# Mutating an antibody against CheY

The target is the chemotaxis protein CheY from Hyphomicrobiales.

Target sequence: MPDELVTILYADDDEDILSVATLSLEMVGGFTVNTCRSGREAIEEARRLRPDLIMLDVMMPGMDGPTAMGKIKADPDLAGIPVILLTARVRGAEVGEYLTLGADGVIAKPFDPMRLSDEVRGIWARAKAGGPPADAP

Starting antibody Fv, with each chain numbered sequentially: VH: DVKLVESGGGLVKLGGSLKLSCAASGFTFTKAVMSWVRQTPEKRLELVATIIFLTDYGYHPDTMKGRFTISRDNAKNTLYLQMSSLKSEDTALYYCARGLPTVPMVLGYWGQGTTLTVSS VL: DVVMTQTPLSLPVSLGDPASISCRSSQSLLRGNRKDNLHWYLQKPGQSPKLLIYKVSNRASGVPDKFSGSGSGTDFTLKISRVEAEDQGVYFCSQIYKFNTTFGGGTKLEIK

The two are predicted to dock like this:
């Protein structure tokens, strides 16, 4: 069983944010990072790559992050992969809403390049250690 | 052609301050990882600072004790190193370096260096 | 934090002979699925350092195929199949961890 986070898929329509996040996650976290630029592409790449973690920007043209997350969570082959949403808006009510929609974590943008990997690893570890039972109210 | 030209070195008293410059050309400055690397009189190479592309984030090794600040002016295509509280151990040849396009943390392009001498 | 140790410190070599330089890290450079982030530079007399090999075994642009790198984990080697006068200088290994680069102490290669 994989007890370690190795591969990440990150979707964001901002090419510059993808580049900074990739550099940070690879250099600090030691992860293998694949990127794409839309929610639809994220779903396609997740099926192909079967990454250990999916990161989605909330605001993407066409299919946004929460919508892509919903489709990933509904796919039996992908539903077990933790999903992190990234957003510029970090007010508590909005964060709570994303978590209720099924996000395993929410990260604020702009992020700290030295801390991003630790945040990501922490969210992933918590998600793999076990959430509440599927039928718990 | 990538060109990196350092300047601003010289003789400085203990405790003094100095700002180094690196004029860059031949590449998209804002999309490069850039670093300052120094070579001591004993010829050892030491990373002084790195600035990450598309951000103002400057990384400094713990051994530099926060006395140095890397920065850049994207309008002038110029990288800077602000140095303060200078010690004799800071005497070195200071190189400006740029990462490879496809492997940004790997320093593929180096300037000629500018010499800092810290006198007692 | 990661200390790089090079041996030998001085390497006299006859013209045309092979040469080998060792670089050892204080801790493993294997991180997740990533290949080792170990690199080699040559500083010829009076010149700035030039990248020779990156990520253990990839030659930089314009570097002749007589230079090869190998190794994994903590032990790495640069080989020169046939040494020429233009190969003289100081060879440095380096590694990158997070955003920090540390260098070995250098190996001076000279034609004897």
């Amino acid at each position: 069983m994989p007890d370690e986070l190795v591969t990440i898929l990150y979707a964001d329509d901002d090419e510059d944010i993808l580049s900074v996040a990739t550099l940070s996650l690879e250099m600090v976290g030691g992860f293998t990072v694949n990127t794409c630029r839309s929610g639809r592409e994220a779903i396609e790449e997740a099926r192909r790559l079967r990454p250990d973690l999916i990161m989605l920007d909330v605001m993407m043209p066409g299919m946004d992050g929460p919508t892509a997350m919903g489709k990933i969570k509904a796919d039996p082959d992908l539903a077990g992969i933790p999903v992190i949403l990234l957003t510029a808006r970090v007010r508590g009510a909005e964060v709570g809403e994303y978590l209720t929609l099924g996000a395993d974590g929410v990260i604020a943008k702009p992020f700290d390049p030295m801390r991003l990997s630790d945040e990501v690893r922490g969210i992933w570890a918590r998600a793999k250690a076990g959430g509440p039972p599927a039928d718990a109210p | 052609d990538v060109k990196l030209v350092e300047s601003g070195g010289g003789l400085v008293k203990l405790g003094g301050s100095l700002k180094l410059s690196c004029a860059a050309s031949g590449f998209t400055f804002t999309k490069a990882v850039m670093s300052w690397v120094r070579q001591t009189p004993e010829k050892r190479l030491e990373l002084v600072a790195t600035i990450i592309f598309l951000t103002d984030y400057g990384y400094h090794p713990d051994t530099m004790k926060g006395r140095f600040t890397i920065s850049r002016d994207n309008a002038k295509n110029t990288l800077y190193l602000q140095m303060s509280s200078l010690k004799s151990e800071d005497t070195a040849l200071y190189y400006c370096a740029r990462g490879l396009p496809t492997v940004p943390m790997v320093l593929g392009y180096w300037g000629q260096g500018t010499t800092l001498t810290v006198s007692s | 934090d990661v200390v790089m140790t090079q041996t030998p410190l001085s390497l006299p070599v006859s013209l045309g002979d092979p040469a080998s330089i060792s670089c050892r890290s204080s801790q493993s450079l294997l991180r997740g699925n990533r290949k080792d982030n170990l690199h080699w530079y040559l500083q010829k007399p009076g010149q700035s350092p030039k990248l020779l090999i990156y990520k253990v075994s990839n030659r930089a642009s314009g570097v002749p195929d007589k230079f090869s790198g190998s190794g994994s984990g903590t032990d790495f080697t640069l080989k020169i199949s046939r040494v020429e006068a233009e190969d003289q200088g100081v060879y440095f290994c380096s590694q990158i961890y997070k955003f920090n680069t540390t260098f070995g102490g250098g190996t001076k290669l000279e034609i004897k």

All structures and binding changes described here come from a computer model's assessment of predicted interfaces, not from measurements.

## Light-chain R34L and F99A

Combining light-chain R34L and F99A is predicted to be very harmful. In the parent sequence, light-chain Arg34 in CDR-L1 hydrogen-bonds to the backbone of target Glu26 and lies against Met27 and Gly30. Light-chain Phe99 in CDR-L3 covers a hydrophobic patch formed by target Leu23, Met27, Val28, Pro113 and Met114.

Leucine cannot make that side-chain hydrogen bond, and alanine is too small to cover the patch. Either loss could explain why the mutant has no reliable pose, and neither mutation is kept.

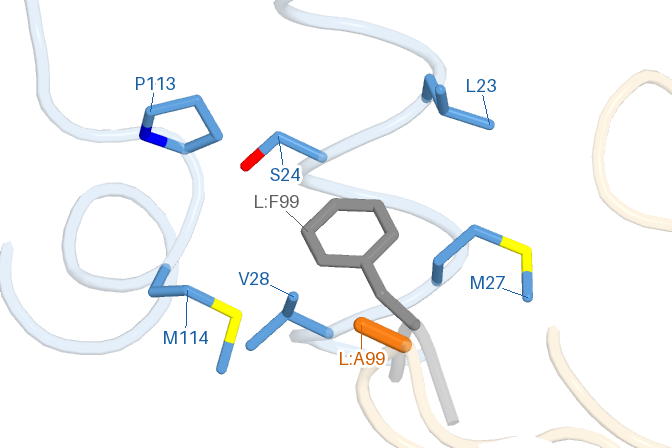
Light-chain F99A laid onto the parent's pose near target Leu23, Met27, Val28, Pro113 and Met114, with the old side chain gray, the new one orange and target residues blue. In every panel, a dashed line is a polar contact in that particular model; the description keeps to bonds found in a majority of the models.

## Light-chain N37G and F99D

The mutant carrying light-chain N37G and F99D is also predicted to be very harmful to binding, and is dropped. Light-chain Asn37 only grazes target Met27, whereas aspartate at 99 would bring a charge to the hydrophobic patch. The latter seems the likelier problem, but the model cannot place this mutant with confidence.

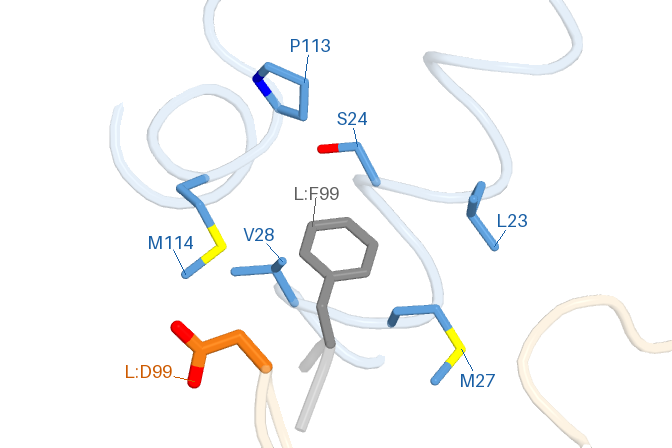
Light-chain F99D laid onto the parent's pose beside target Leu23, Met27, Val28, Pro113 and Met114.

## Heavy-chain Y57R and light-chain N33R

Together, heavy-chain Y57R and light-chain N33R are predicted to be harmful, so the parent sequence stays. Heavy-chain Tyr57 in CDR-H2 rests on target Pro113 and Met114, but arginine finds no lasting contact there. Light-chain Arg33 touches target Val6, as asparagine did.

Heavy-chain Lys31 gains a salt bridge to target Asp16, and heavy-chain Ile52 reaches Pro113. However, heavy-chain Thr55 leaves Val20, and light-chain Phe99 leaves Pro113. Losing the aromatic ring plausibly outweighs the gains.

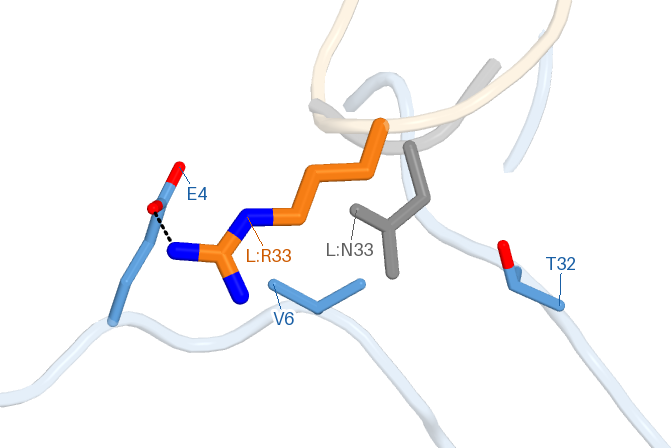
Light-chain N33R near target Glu4, Val6 and Thr32.

## Heavy-chain Y59R and light-chain R34S

Pairing heavy-chain Y59R with light-chain R34S is predicted to be severely harmful, and both are discarded. Heavy-chain Tyr59 only brushes target Met114, though arginine would put a charge beside that nonpolar residue. Serine is probably too short to reproduce light-chain Arg34's hydrogen bond to target Glu26. With no trustworthy pose, the cause remains open.

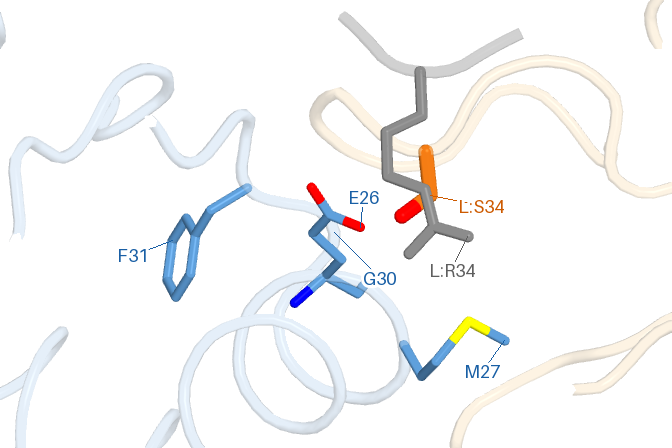
Light-chain R34S laid onto the parent's pose near target Glu26, Met27, Gly30 and Phe31.

## Heavy-chain T30R and F53R

Heavy-chain T30R with F53R is predicted to be helpful. Heavy-chain Thr30 in CDR-H1 has no stable contact, while the longer, positive arginine forms a salt bridge with target Asp16. At heavy-chain 53, phenylalanine lies across target Ser19, Val20 and Leu23, and arginine retains only Leu23.

Elsewhere, light-chain Arg31 gains a hydrogen bond to the target Met27 backbone, and heavy-chain Ile52 loses Leu23. The salt bridge is an appealing explanation, though the mutations are not separated. This mutant becomes the parent sequence.

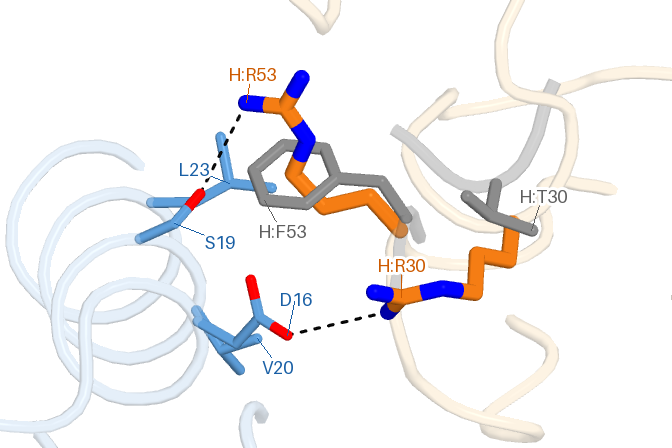
Heavy-chain T30R and F53R beside target Asp16, Ser19, Val20 and Leu23.

## Heavy-chain R53L and M105F

Introducing heavy-chain R53L and M105F is predicted to be harmful. Leucine meets target Leu23 just as arginine does. In CDR-H3, phenylalanine keeps methionine's contact with target Met27 and adds Leu23.

Meanwhile, light-chain Phe99 loses Leu23 and light-chain Arg31 loses its hydrogen bond. The new ring may be competing for a surface that is already covered. Neither mutation is retained.

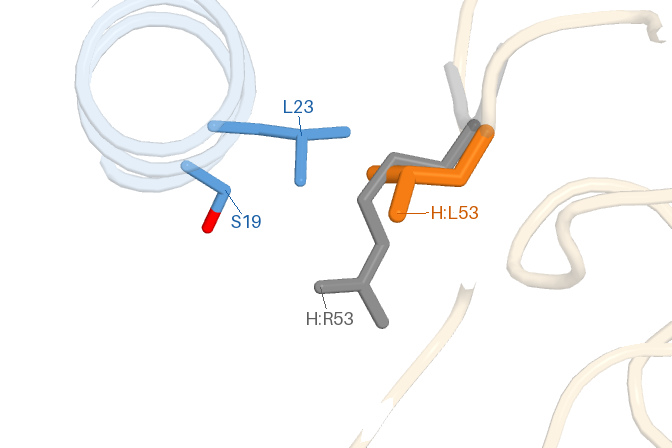
Heavy-chain R53L next to target Ser19 and Leu23.

## Light-chain N37D

On its own, light-chain N37D is predicted to be harmless, with no clear benefit. Aspartate resembles asparagine in size and likewise only skims target Met27. Light-chain Arg34 picks up contact with Met27 while light-chain Arg31 loses its hydrogen bond there, perhaps an even trade. The parent sequence is unchanged.

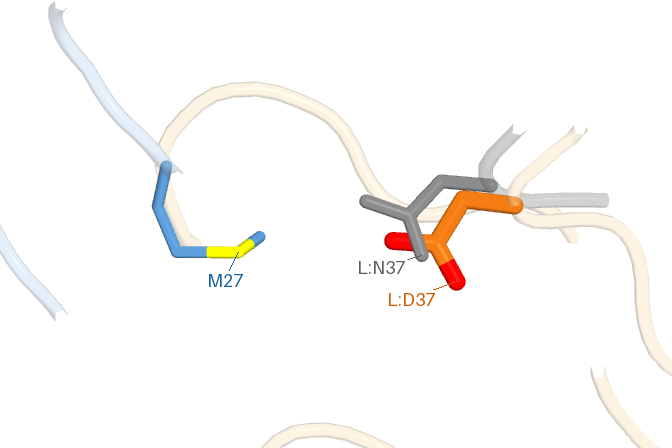
Light-chain N37D beside target Met27.

## Heavy-chain Y57F

Heavy-chain Y57F is predicted to be neutral and is not adopted. Tyrosine contacts target Pro113 in this parent, and phenylalanine contacts both Pro113 and Met114. The ring appears to do the work, with little need for the hydroxyl.

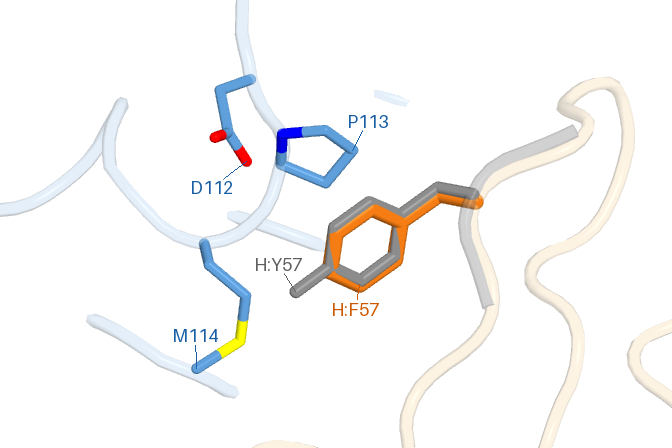
Heavy-chain Y57F near target Asp112, Pro113 and Met114.

## Heavy-chain R30E and light-chain F99V

The combination of heavy-chain R30E and light-chain F99V is predicted to be very harmful and is rejected. Glutamate replaces the salt-bridge partner of target Asp16 with a like charge. Valine is hydrophobic but probably too short to span the patch from target Leu23 to Met114. Both are plausible liabilities, and no dependable pose emerges.

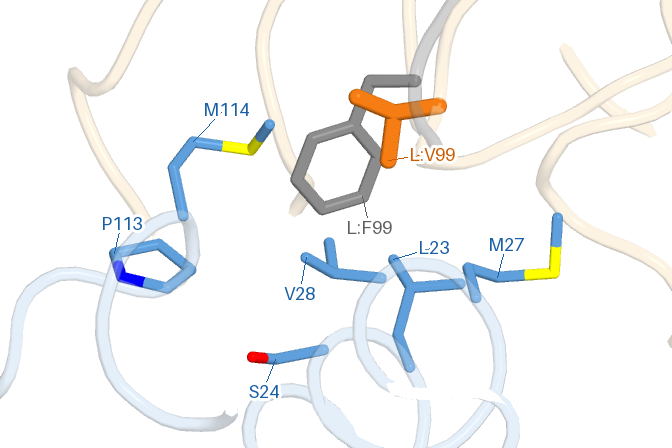
Light-chain F99V with target Leu23, Met27, Val28, Pro113 and Met114.

## Heavy-chain V33D

The single mutation heavy-chain V33D is predicted to be helpful, and it joins the parent sequence. Valine and aspartate in this CDR-H1 position both make only glancing contact with target Leu23, so direct contacts do not explain the gain.

The effect may be indirect. Heavy-chain Ile52 regains Leu23, and heavy-chain Pro104 settles against Leu23 and Met27, suggesting that neighbouring loops now fit the target helix better.

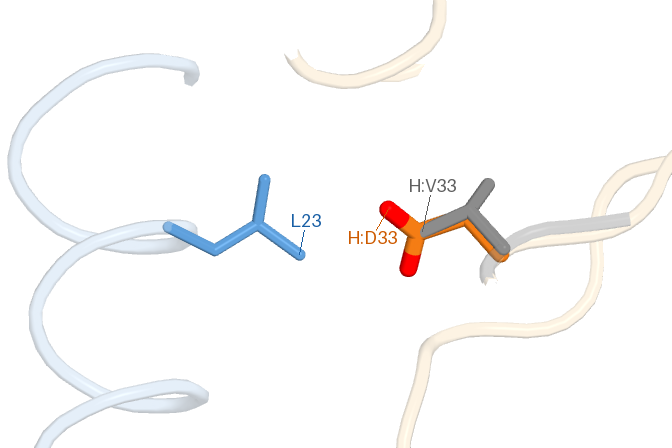
Heavy-chain V33D near target Leu23.

## Heavy-chain F29L and L54F

Making heavy-chain F29L and L54F together is predicted to be helpful. Neither residue at heavy-chain 29 holds a contact with the target. At heavy-chain 54, leucine touches target Asp16 and Val20, and the broader phenylalanine extends to Ser19.

Light-chain Asn33 also gains a backbone-to-backbone hydrogen bond with target Gly30, while heavy-chain Arg53 gives up Leu23 and light-chain Phe99 gives up Met27. Wider coverage of the helix may drive the gain, but F29L could contribute by reshaping its loop. Both are carried forward.

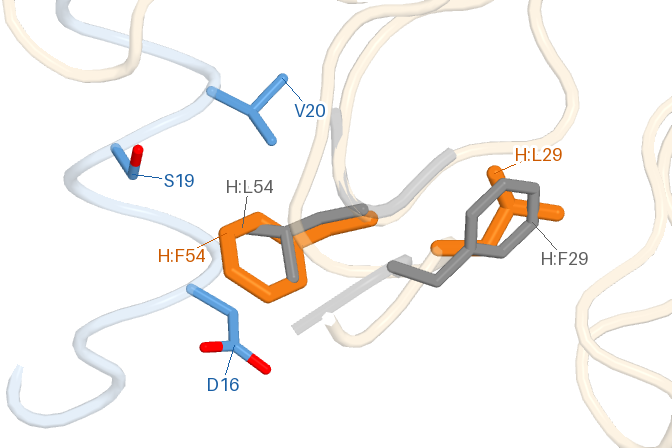
Heavy-chain L54F and F29L, shown with target Asp16, Ser19 and Val20.

## Heavy-chain Y57V

Heavy-chain Y57V is predicted to be harmful, so tyrosine stays. The ring lies on target Pro113 and Met114, whereas valine keeps hold of neither. Given the phenylalanine and arginine mutants, this position seems to need a flat aromatic face as well as nonpolar character.

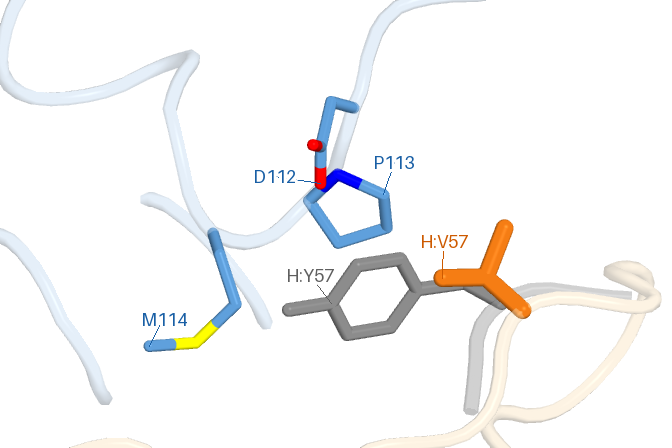
Heavy-chain Y57V near target Asp112, Pro113 and Met114.

## Light-chain N37W and K98Y

Light-chain N37W plus K98Y is predicted to be strongly harmful and is set aside. Tryptophan presses on target Met27, which asparagine hardly reaches. Tyrosine preserves light-chain Lys98's contacts with target Val28 and Met114 but loses its backbone-to-backbone hydrogen bond with Met27.

Light-chain Arg31 gains hydrogen bonds to the Met27 and Val28 backbones, and heavy-chain Tyr59 loses Met114. The bulky rings may displace CDR-L3, although the contacts do not fully account for so large a penalty.

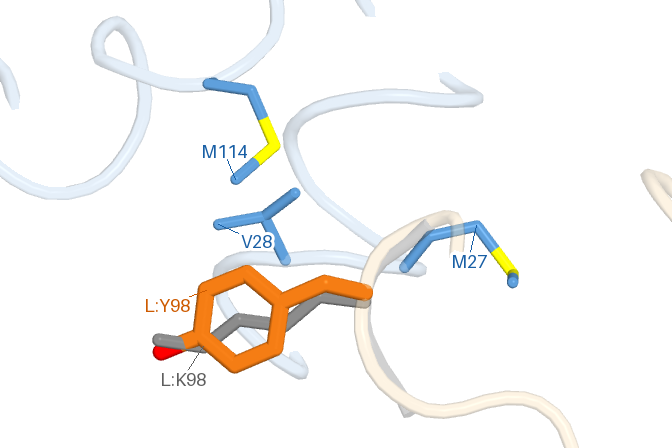
Light-chain K98Y beside target Met27, Val28 and Met114.

## Heavy-chain R30L and light-chain R34S

With heavy-chain R30L and light-chain R34S, the change is predicted to be harmful, and the parent sequence stands. Leucine cannot form the salt bridge to target Asp16. Light-chain Arg34 has no persistent contact in this parent, and serine merely brushes target Glu26 and Gly30.

Heavy-chain Arg53 returns to Leu23, but light-chain Lys98 loses its backbone hydrogen bond to Met27. The missing salt bridge and hydrogen bond probably both cost something.

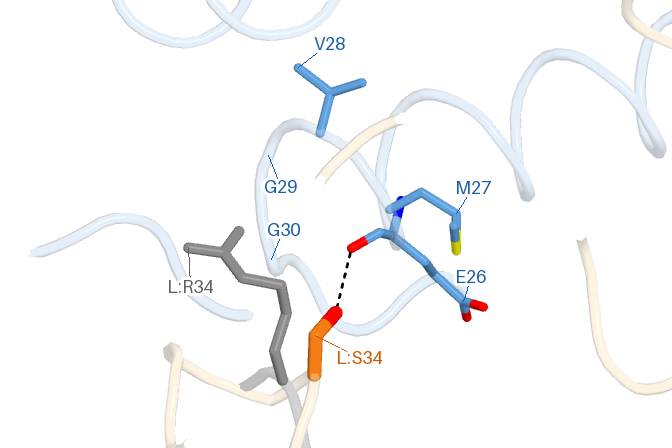
Light-chain R34S near target Glu26, Met27, Val28 and Gly30.

## Heavy-chain R53S and light-chain F99W

The heavy-chain R53S and light-chain F99W mutant is predicted to be very harmful and is not kept. Heavy-chain Arg53 now hydrogen-bonds to target Ser19, which serine may be too short to reach. Tryptophan may overfill the space that light-chain Phe99 occupies among target Leu23, Val28, Pro113 and Met114. The pose is too uncertain to tell which matters more.

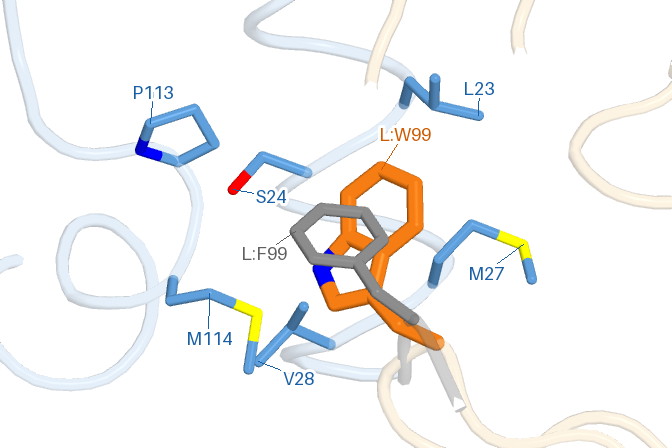
Light-chain F99W with target Leu23, Met27, Val28, Pro113 and Met114.

## The resulting antibody

The best design carries heavy-chain F29L, T30R, V33D, F53R and L54F with the original light chain. It has a confidently modelled interface and is predicted to bind far better than the starting antibody.

Final sequence: VH: DVKLVESGGGLVKLGGSLKLSCAASGFTLRKADMSWVRQTPEKRLELVATIIRFTDYGYHPDTMKGRFTISRDNAKNTLYLQMSSLKSEDTALYYCARGLPTVPMVLGYWGQGTTLTVSS VL: DVVMTQTPLSLPVSLGDPASISCRSSQSLLRGNRKDNLHWYLQKPGQSPKLLIYKVSNRASGVPDKFSGSGSGTDFTLKISRVEAEDQGVYFCSQIYKFNTTFGGGTKLEIK

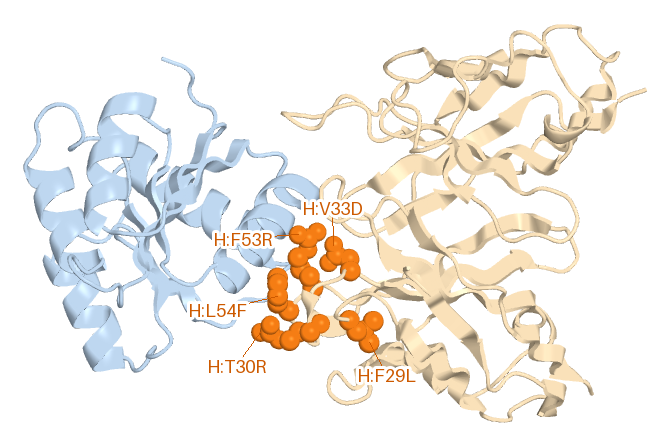
The whole final complex, with the target pale blue, the antibody pale orange and side chains that differ from the start as orange spheres.

## What CheY wants from a binder

The predictions favor a hydrophobic core with polar anchors at its edges. Light-chain Phe99 covers target Leu23, Val28, Pro113 and Met114. Every mutant replacing it fares far worse, though each carries a second mutation. Heavy-chain 57 favors tyrosine or phenylalanine against Pro113 and Met114. Heavy-chain Ile52, Pro104 and Met105 and light-chain Ile96 supply nonpolar cover for Leu23 and Met27.

Around target Asp16, Ser19 and Val20, the favored arrangement is a positive arginine at heavy-chain 30, a long hydrogen-bonding arginine at 53 and an aromatic ring at 54. Aspartate is preferred to valine at heavy-chain 33, apparently indirectly. The backbone hydrogen bonds from light-chain Lys98 to target Met27 and from light-chain Asn33 to target Gly30 look worth preserving.

The predictions argue against shrinking or charging the aromatic residues on the hydrophobic patch, removing or reversing the positive charge facing Asp16, and crowding extra rings around Met27.